The target is small ribosomal subunit protein eS24 from Nanoarchaeota.

Target sequence: MEINIINREKNELFNREELVVKIDHKNEATPKRDDIKSKVAAMVGKDDKLVVVRKIITEYGKQSSKAYINVYDDQNLLLKLEPKHILKRNKIIQ

Starting binder sequence: QSFLERQREEAIEALRNFRRNLDPGATEDQIEQVVRDFREKARGAKTIKELKKAFEEILDKYSQ

Modelled complex:
């Protein structure tokens, strides 16, 4: 899969960057959250545990998806601000 | 001004979510008390840094 950052804004209030990425997965299976998370972490030079994939939207019958991702400076605000079900889905907590 | 107001609304919503995470059984009044405390602490904030200071103070207050 090929990932391109289509929007990247700093949210100073929450000490995080808010990303929108486009994922091209032509002739591939639907991307897994863990794979997107790892690739975006590498792209932005951050620990996987600082990257939260909020949602993934795949176009019906399409070869692309968008993902909405928060990248934090540290885990302090991440653990307080993200809903627990999102933290679990991102394997940040059990 | 419009940007600061948008950030204020984002902070308020984040505080509601934070309060619900602390206590899933929190009443609506308990959740809104966090918002009222923030509005008072953030009264007169004209910059994101001032807004952030108020936001962090409220997080600290309720994290004890």
């Amino acid at each position: 899969m090929e990932i391109n950052i289509i929007n990247r804004e700093k949210n100073e209030l929450f000490n995080r960057e808010e990303l929108v990425v486009k994922i091209d997965h032509k002739n591939e299976a639907t991307p897994k959250r863990d794979d997107i998370k790892s690739k975006v972490a590498a792209m932005v030079g951050k620990d996987d545990k600082l990257v939260v994939v909020r949602k993934i939207i795949t176009e019906y019958g399409k070869q692309s998806s968008k993902a909405y991702i928060n990248v934090y400076d540290d885990q302090n605000l991440l653990l307080k601000l993200e809903p627990k079900h999102i933290l679990k889905r991102n394997k940040i907590i059990q | 001004q419009s940007f600061l107001e948008r950030q204020r609304e984002e902070a308020i919503e984040a505080l509601r979510n934070f309060r619900r995470n602390l206590d899933p059984g929190a009443t609506e009044d308990q959740i809104e008390q966090v918002v009222r405390d923030f509005r008072e602490k953030a009264r007169g904030a004209k910059t994101i840094k001032e807004l952030k200071k108020a936001f962090e103070e409220i997080l600290d207050k309720y994290s004890q």

None of these binders has been made or tested, and all structures and binding effects are predictions.

The first candidate changes lysine 52 to arginine in the binder's third helix. The lysine packs against target Leu13 and hydrogen-bonds to target Asn15 and the backbone of Glu12. The change is predicted to be harmful, so the starting design remains the baseline. Arginine keeps the backbone bond but only rests against Asn15, and binder Glu10 loses its hold on target Asn11 and Phe14. The larger charged group may shift how the helices sit.

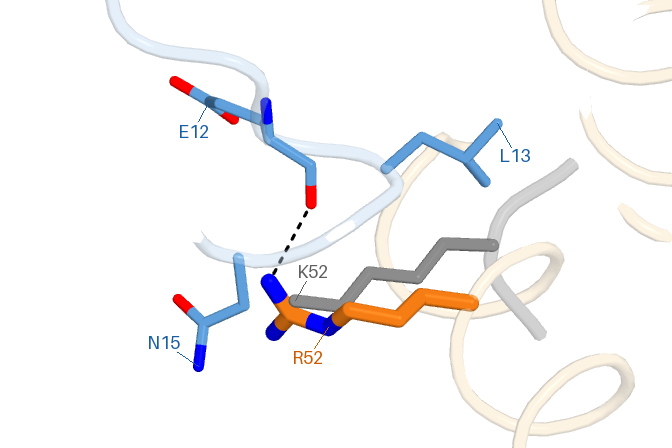
Lysine 52 to arginine beside target Glu12, Leu13 and Asn15, with the old side chain gray, the new one orange and target residues blue. The close-ups each come from a single predicted structure, whose polar contacts are dashed; the text goes by what most predictions agree on, which may be fewer bonds.

Next come alanine 11 to valine and phenylalanine 18 to tryptophan in the first helix, with phenylalanine 55 to valine in the third. Ala11 grazes target Leu13 and Phe14, Phe18 lies against target Lys80, and Phe55 spans target Leu13, Phe14 and Leu81. This candidate scores far below the baseline and cannot be placed reliably on the target. Valine may be too short to cover that hydrophobic patch, though any of the three changes could contribute.

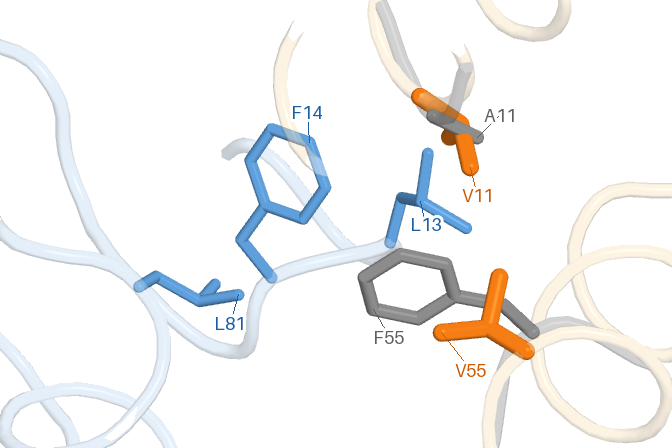
Phenylalanine 55 to valine and alanine 11 to valine, laid onto the baseline's pose near target Leu13, Phe14 and Leu81.

In the first helix, glutamine 7 to lysine replaces a side chain that hydrogen-bonds to target Asn11. Predicted affinity increases, and this candidate becomes the baseline. Lysine only brushes target Asn11 and Leu13, so the contacts do not explain the gain.

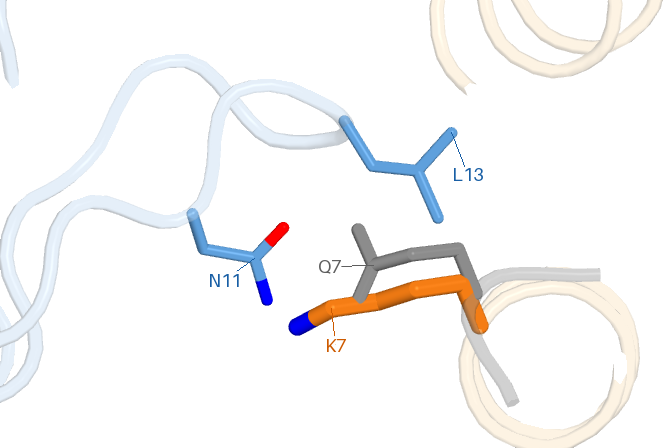
Glutamine 7 to lysine near target Asn11 and Leu13.

Another candidate combines alanine 11 to leucine, asparagine 21 to arginine and phenylalanine 55 to isoleucine. Ala11 and Phe55 face the hydrophobic patch, while Asn21, in the first helix, hydrogen-bonds with target Lys84 and the backbone of Glu82. The set is predicted to be very harmful and yields no dependable pose. Crowding at 11, lost backbone bonding at 21 and the missing ring at 55 are all plausible causes.

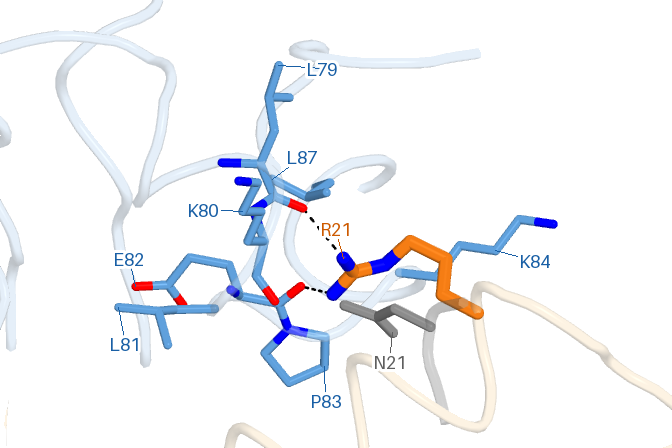
Asparagine 21 to arginine beside target residues Leu79 through Lys84.

Phenylalanine 55 to tyrosine adds just a hydroxyl to the ring covering target Leu13, Phe14 and Leu81. The candidate is far inferior by the score. Tyrosine keeps Phe14 and Leu81 but loses Leu13, although binder Asn21 gains a bond to the target's Lys80 backbone. A polar group is probably hard to accommodate on this nonpolar surface.

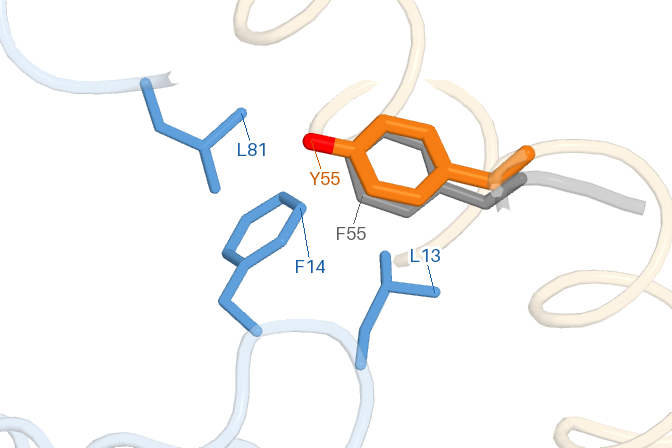
Phenylalanine 55 to tyrosine against target Leu13, Phe14 and Leu81.

Lysine 7 to arginine and glutamate 10 to aspartate in the first helix accompany leucine 59 to aspartate and serine 63 to leucine in the third. Glu10 bonds to target Asn11 and packs on Phe14. Lys7 lightly touches target Asn11 and Leu13, as Leu59 does Leu77 and Ser63 does Lys80. Predicted affinity decreases sharply. Arg7 and Asp59 form salt bridges with target Glu9 and Lys80 respectively, but the shorter Asp10 no longer bonds to Asn11. The new charge pairs apparently cannot offset what the combination costs.

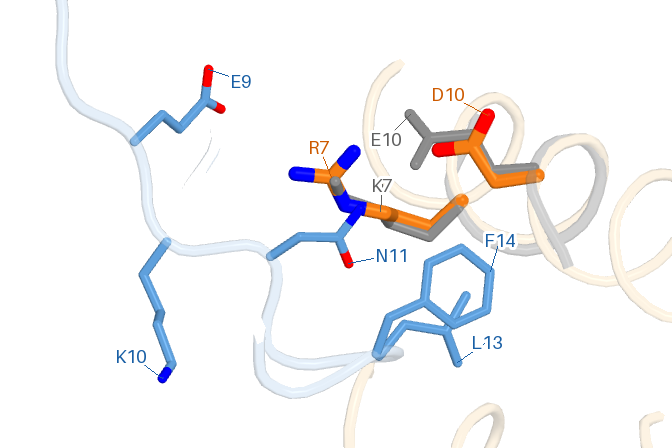
Lysine 7 to arginine and glutamate 10 to aspartate near target Glu9, Asn11, Leu13 and Phe14.

Isoleucine 48 to phenylalanine enlarges a third-helix residue that has no lasting contact with the target. The change is predicted to be harmless but brings no clear gain, and the baseline stays. The ring reaches target Glu12 and Leu13, and binder Asp60 pairs with target Lys80. Meanwhile Glu10 leaves target Phe14 and Asn21 loses its bond to target Glu82, so gains and losses may cancel.

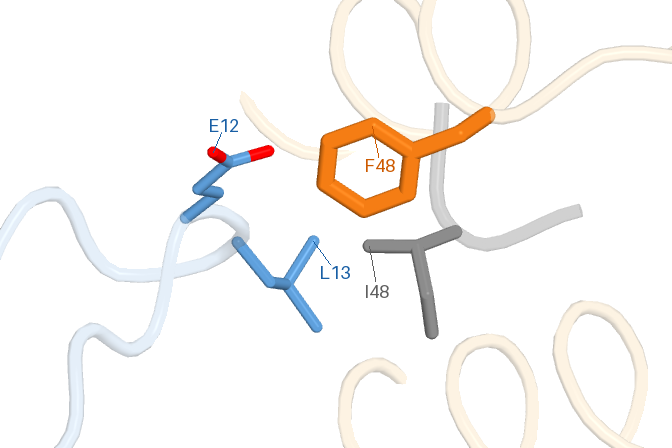
Isoleucine 48 to phenylalanine beside target Glu12 and Leu13.

The next changes are phenylalanine 3 to lysine, in the first helix, glutamate 10 to valine and isoleucine 48 to methionine. Only Glu10 has steady partners, target Asn11 and Phe14. The candidate scores below the baseline. Valine still packs on Phe14 but cannot bond to Asn11, while Lys3 and Met48 merely graze target Glu12. Binder Asn21 also lets go of target Glu82 and Lys84, and these lost hydrogen bonds may outweigh a new salt bridge from Asp60 to target Lys80.

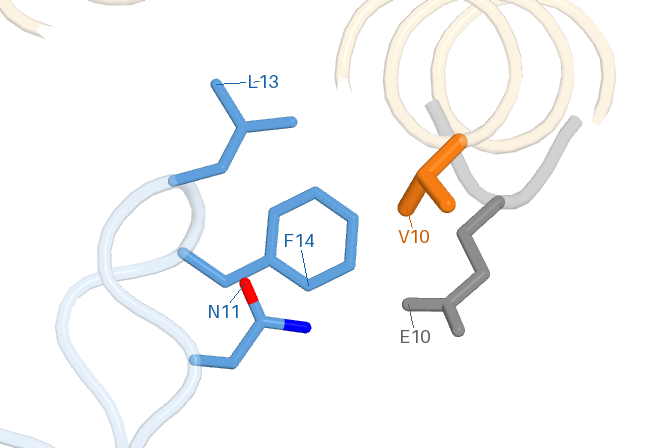
Glutamate 10 to valine near target Asn11, Leu13 and Phe14.

Phenylalanine 18 to arginine, asparagine 21 to tyrosine, isoleucine 48 to tyrosine and serine 63 to glutamine are tried together. Phe18 and, more faintly, Ser63 touch target Lys80, Asn21 holds target Glu82 and Lys84, and Ile48 has no regular partner. The result is far inferior by the score, with no trustworthy binding pose. Arginine may be repelled by Lys80, and tyrosine is unlikely to reproduce asparagine's compact bonding, but neither effect is isolated.

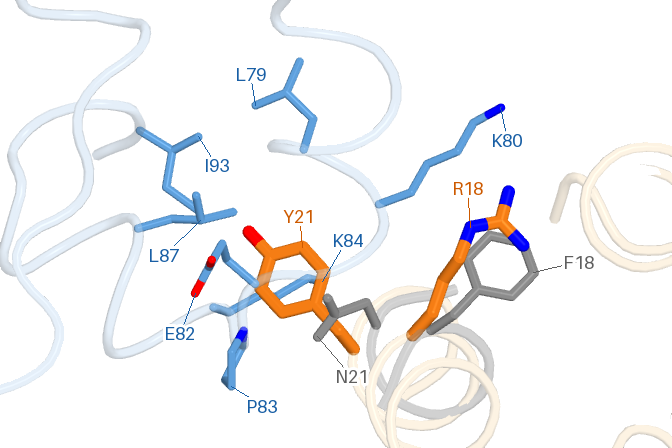
Asparagine 21 to tyrosine and phenylalanine 18 to arginine, laid onto the baseline's pose near target Lys80, Glu82, Pro83 and Lys84.

A further candidate carries asparagine 17 to phenylalanine, phenylalanine 18 to tryptophan, proline 24 to glutamate and lysine 52 to histidine. First-helix Asn17 skims target Leu81 and Pro83, and Pro24, in a loop, skims target Lys84. Phe18 rests on target Lys80, and Lys52 engages target Glu12, Leu13 and Asn15. Predicted affinity decreases greatly. Phe17 packs on Pro83 and Trp18 stays on Lys80, but Glu24 finds no partner. His52 bonds to the Leu13 backbone in place of Glu12 and Asn15, and binder Asn21 loses its contacts. Both ends of the interface seem to be disturbed.

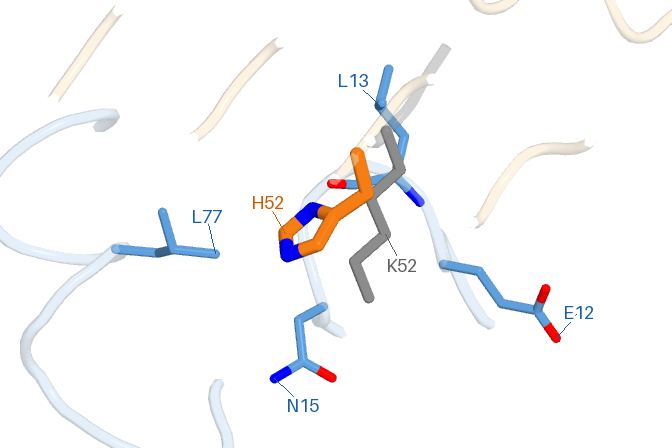
Lysine 52 to histidine near target Glu12, Leu13 and Asn15.

Phenylalanine 3 to tyrosine and glutamate 10 to lysine are joined by phenylalanine 18 to methionine and phenylalanine 55 to methionine. Phe3 is clear of the target, Glu10 meets target Asn11 and Phe14, Phe18 meets target Lys80, and Phe55 covers the hydrophobic patch. The candidate scores far below the baseline. Lys10 loses the Asn11 bond, Met18 hardly reaches Lys80, and Met55 misses target Leu81. Flexible chains may be poor substitutes for broad rings, even with some new packing from Asn21 and Leu59.

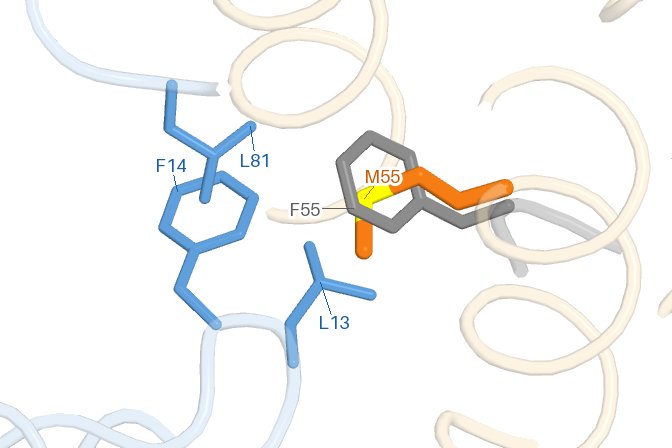
Phenylalanine 55 to methionine against target Leu13, Phe14 and Leu81.

Alanine 14 to threonine in the first helix comes with glutamine 30 to glutamate in the second and isoleucine 48 to phenylalanine. Of the old residues, only Ala14 has a steady contact, with the target's Phe14. The combination is predicted to be helpful and becomes the baseline. Thr14 reaches both Phe14 and Leu81 of the target, Phe48 packs on target Glu12 and Leu13, and Glu30 stays off the interface. Lys7 now bonds to target Asn11 and Asn21 to the target's Lys80 backbone, while Leu59 picks up the Leu81 contact that Phe55 loses. Since Phe48 alone is neutral, fuller packing by threonine is a plausible contributor, though it is never tried separately.

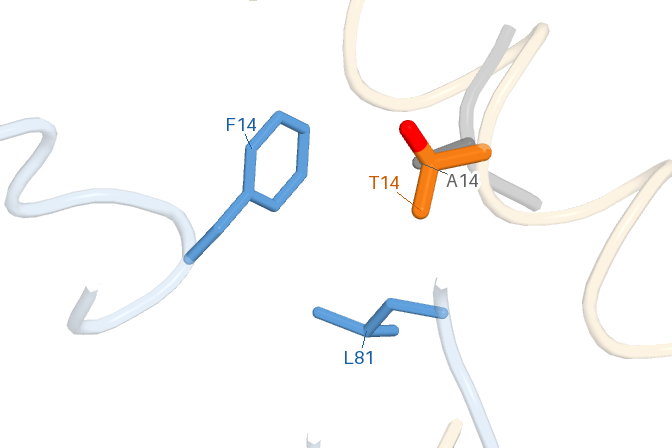
Alanine 14 to threonine beside target Phe14 and Leu81.

Leucine 59 to isoleucine reshapes the side chain now lying against target Leu81. The candidate scores about level with the baseline, which is kept. Isoleucine makes only glancing contact with target Lys80 and Leu81, suggesting that close packing here matters little.

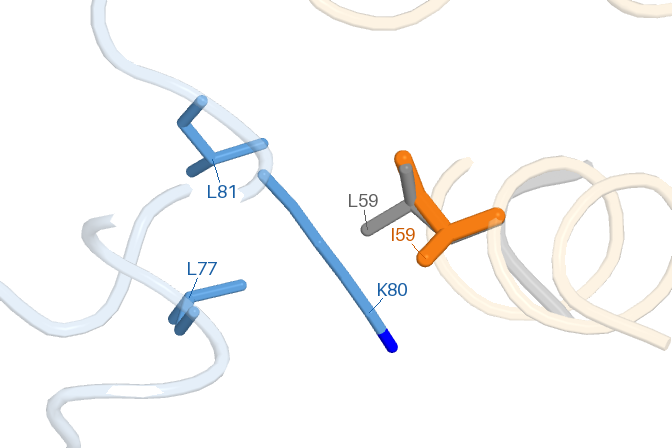
Leucine 59 to isoleucine near target Leu77, Lys80 and Leu81.

Alanine 11 to leucine and phenylalanine 55 to isoleucine return, this time with proline 24 to tyrosine. Phe55 packs on target Leu13 and Phe14, Ala11 just reaches them, and Pro24 brushes target Lys84. These changes are predicted to be very harmful, and the binder's placement is uncertain. The same pair at 11 and 55 has now fared badly with Asn21 either replaced or intact, which points to a poor fit over the hydrophobic patch without showing which change is responsible.

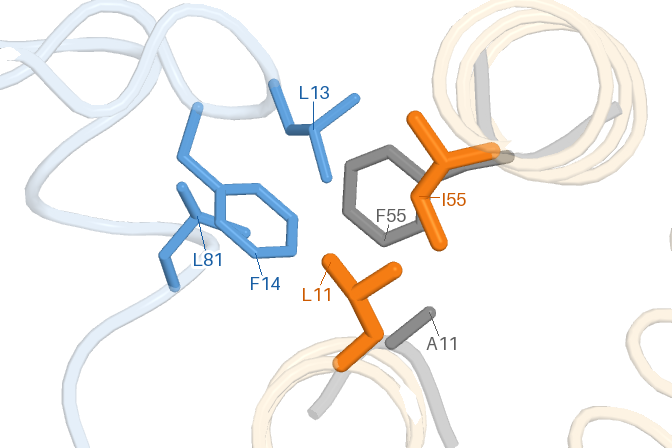
Phenylalanine 55 to isoleucine and alanine 11 to leucine near target Leu13, Phe14 and Leu81.

The following candidate has asparagine 17 to isoleucine, isoleucine 31 to valine, leucine 59 to isoleucine and aspartate 60 to glutamate. Asn17 packs on target Pro83 and Leu59 on target Leu81, whereas Ile31 in the second helix and Asp60 in the third make no steady target contact. It is superior by the score, and all four changes enter the baseline. Ile17 stays on Pro83, Ile59 touches the target lightly, and binder Phe55 regains Leu81. A nonpolar side chain may suit the proline ring better, although Val31 and Glu60 could contribute indirectly.

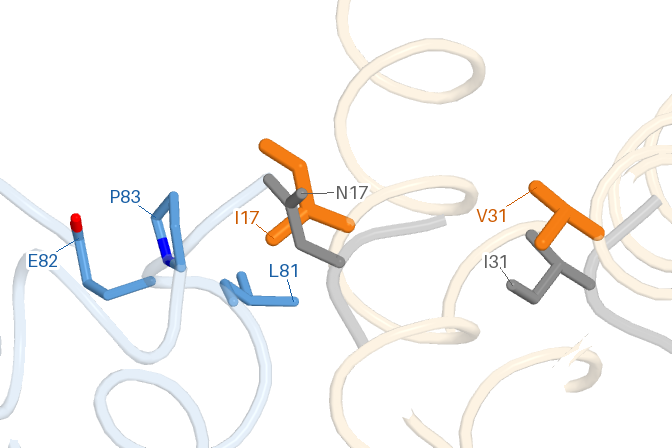
Asparagine 17 to isoleucine and isoleucine 31 to valine, with target Leu81, Glu82 and Pro83.

Lysine 52 to arginine is tried again on this baseline, where lysine still contacts target Glu12, Leu13 and Asn15. Predicted affinity is essentially unchanged, and lysine is retained. Arginine keeps Leu13 and trades both hydrogen bonds for a salt bridge with Glu12. That bridge, and the survival of binder Glu10's contacts, may explain why the change is tolerated this time.

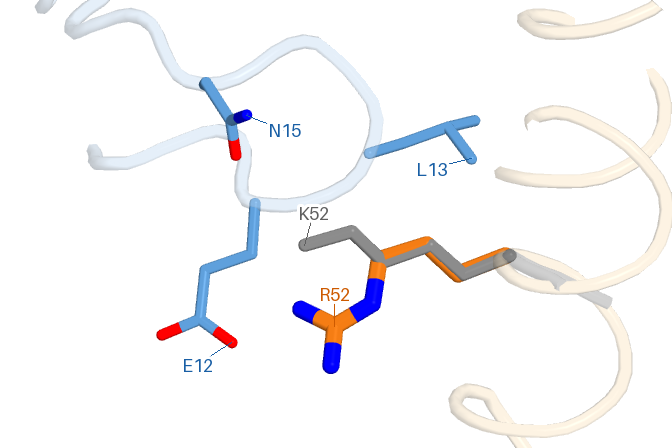
Lysine 52 to arginine beside target Glu12, Leu13 and Asn15.

Asparagine 21 to aspartate alters a residue that now bonds to the target backbone at Lys80, Glu82 and Lys84. The candidate is inferior by the score. Aspartate keeps the Lys84 backbone bond and adds a salt bridge to that lysine, but loses the other two backbone bonds. Binder Ile17 also leaves target Pro83, and Ser63 loses a hydrogen bond to target Lys80. The likely reason is that asparagine's amide can donate hydrogen bonds to backbone carbonyls, which a carboxylate cannot do.

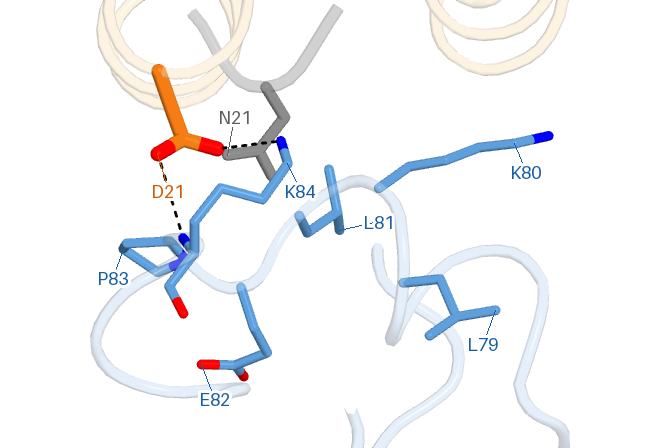
Asparagine 21 to aspartate beside target residues Leu79 through Lys84.

Phenylalanine 18 to glutamate, asparagine 21 to valine and lysine 52 to tyrosine replace the ring on target Lys80, the amide on the nearby backbone and the amine at target Glu12 and Asn15. Predicted affinity decreases steeply, and no reliable pose emerges. Valine has no side-chain hydrogen bonds to offer, and disturbing the other two sites probably compounds the loss.

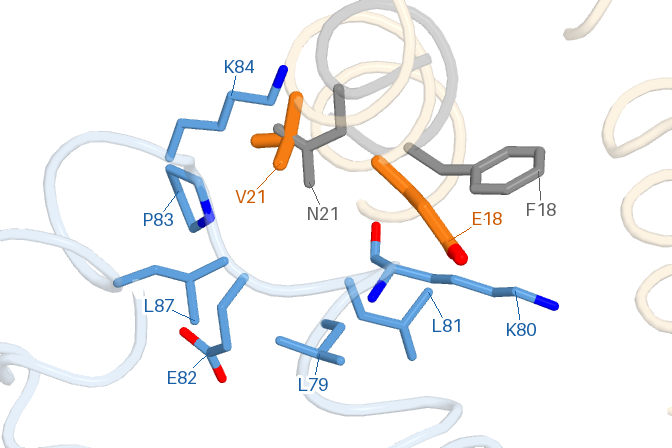
Asparagine 21 to valine and phenylalanine 18 to glutamate, laid onto the baseline's pose near target residues Leu79 through Lys84.

Glutamate 10 to aspartate is combined with phenylalanine 18 to tyrosine, phenylalanine 48 to arginine and phenylalanine 55 to tyrosine. Glu10 contacts target Asn11 and Phe14, while the three rings lie on target Lys80, on Glu12 and Leu13, and on the hydrophobic patch, respectively. The candidate scores far below the baseline. Tyr18 gains target Leu81, but Tyr55 loses it, Arg48 scarcely touches Glu12, and neither Asp10 nor Lys7 bonds to Asn11. Tyrosine at 55 is very harmful alone in the earlier prediction, so it probably accounts for part of the decline.

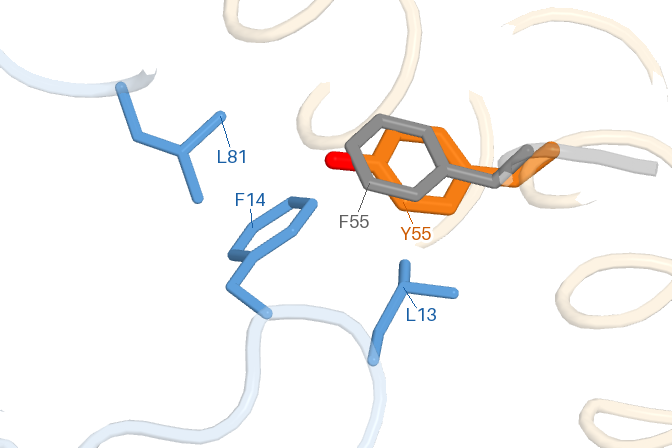
Phenylalanine 55 to tyrosine against target Leu13, Phe14 and Leu81.

The best design overall is the baseline carrying Lys7, Thr14, Ile17, Glu30, Val31, Phe48, Ile59 and Glu60. It scores far above the starting design, and its interface is predicted with confidence.

Final binder sequence: QSFLERKREEAIETLRIFRRNLDPGATEDEVEQVVRDFREKARGAKTFKELKKAFEEIIEKYSQ

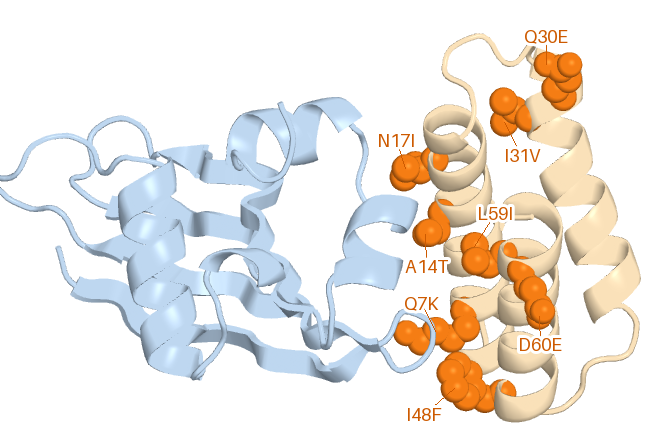
The final complex, with the target pale blue, the binder pale orange and the side chains that differ from the start as orange spheres.

The predictions favor a binder whose first and third helices cover target Leu13, Phe14 and Leu81 with a nonpolar center and hydrogen bonds on either side. That center calls for phenylalanine at binder position 55, supported by threonine at 14 and a small alanine at 11. On one side, the favored residues are lysine at 7 and glutamate at 10 for target Asn11, and lysine at 52 for target Asn15 and the Glu12 backbone. Phenylalanine fits beside them at 48, though it brings no gain alone. On the other side, asparagine at 21 bonds to the target backbone from Lys80 to Lys84, isoleucine at 17 covers target Pro83, and phenylalanine at 18 and serine at 63 meet target Lys80.

The clearest things to avoid, by these predictions, are a hydroxyl on the ring at 55 and an acid in place of the amide at 21. Enlarging 11, replacing 10 or 18, and removing the ring at 55 also look unfavorable, though they appear only in combinations. Added salt bridges are not predicted to make up for lost packing or backbone hydrogen bonds.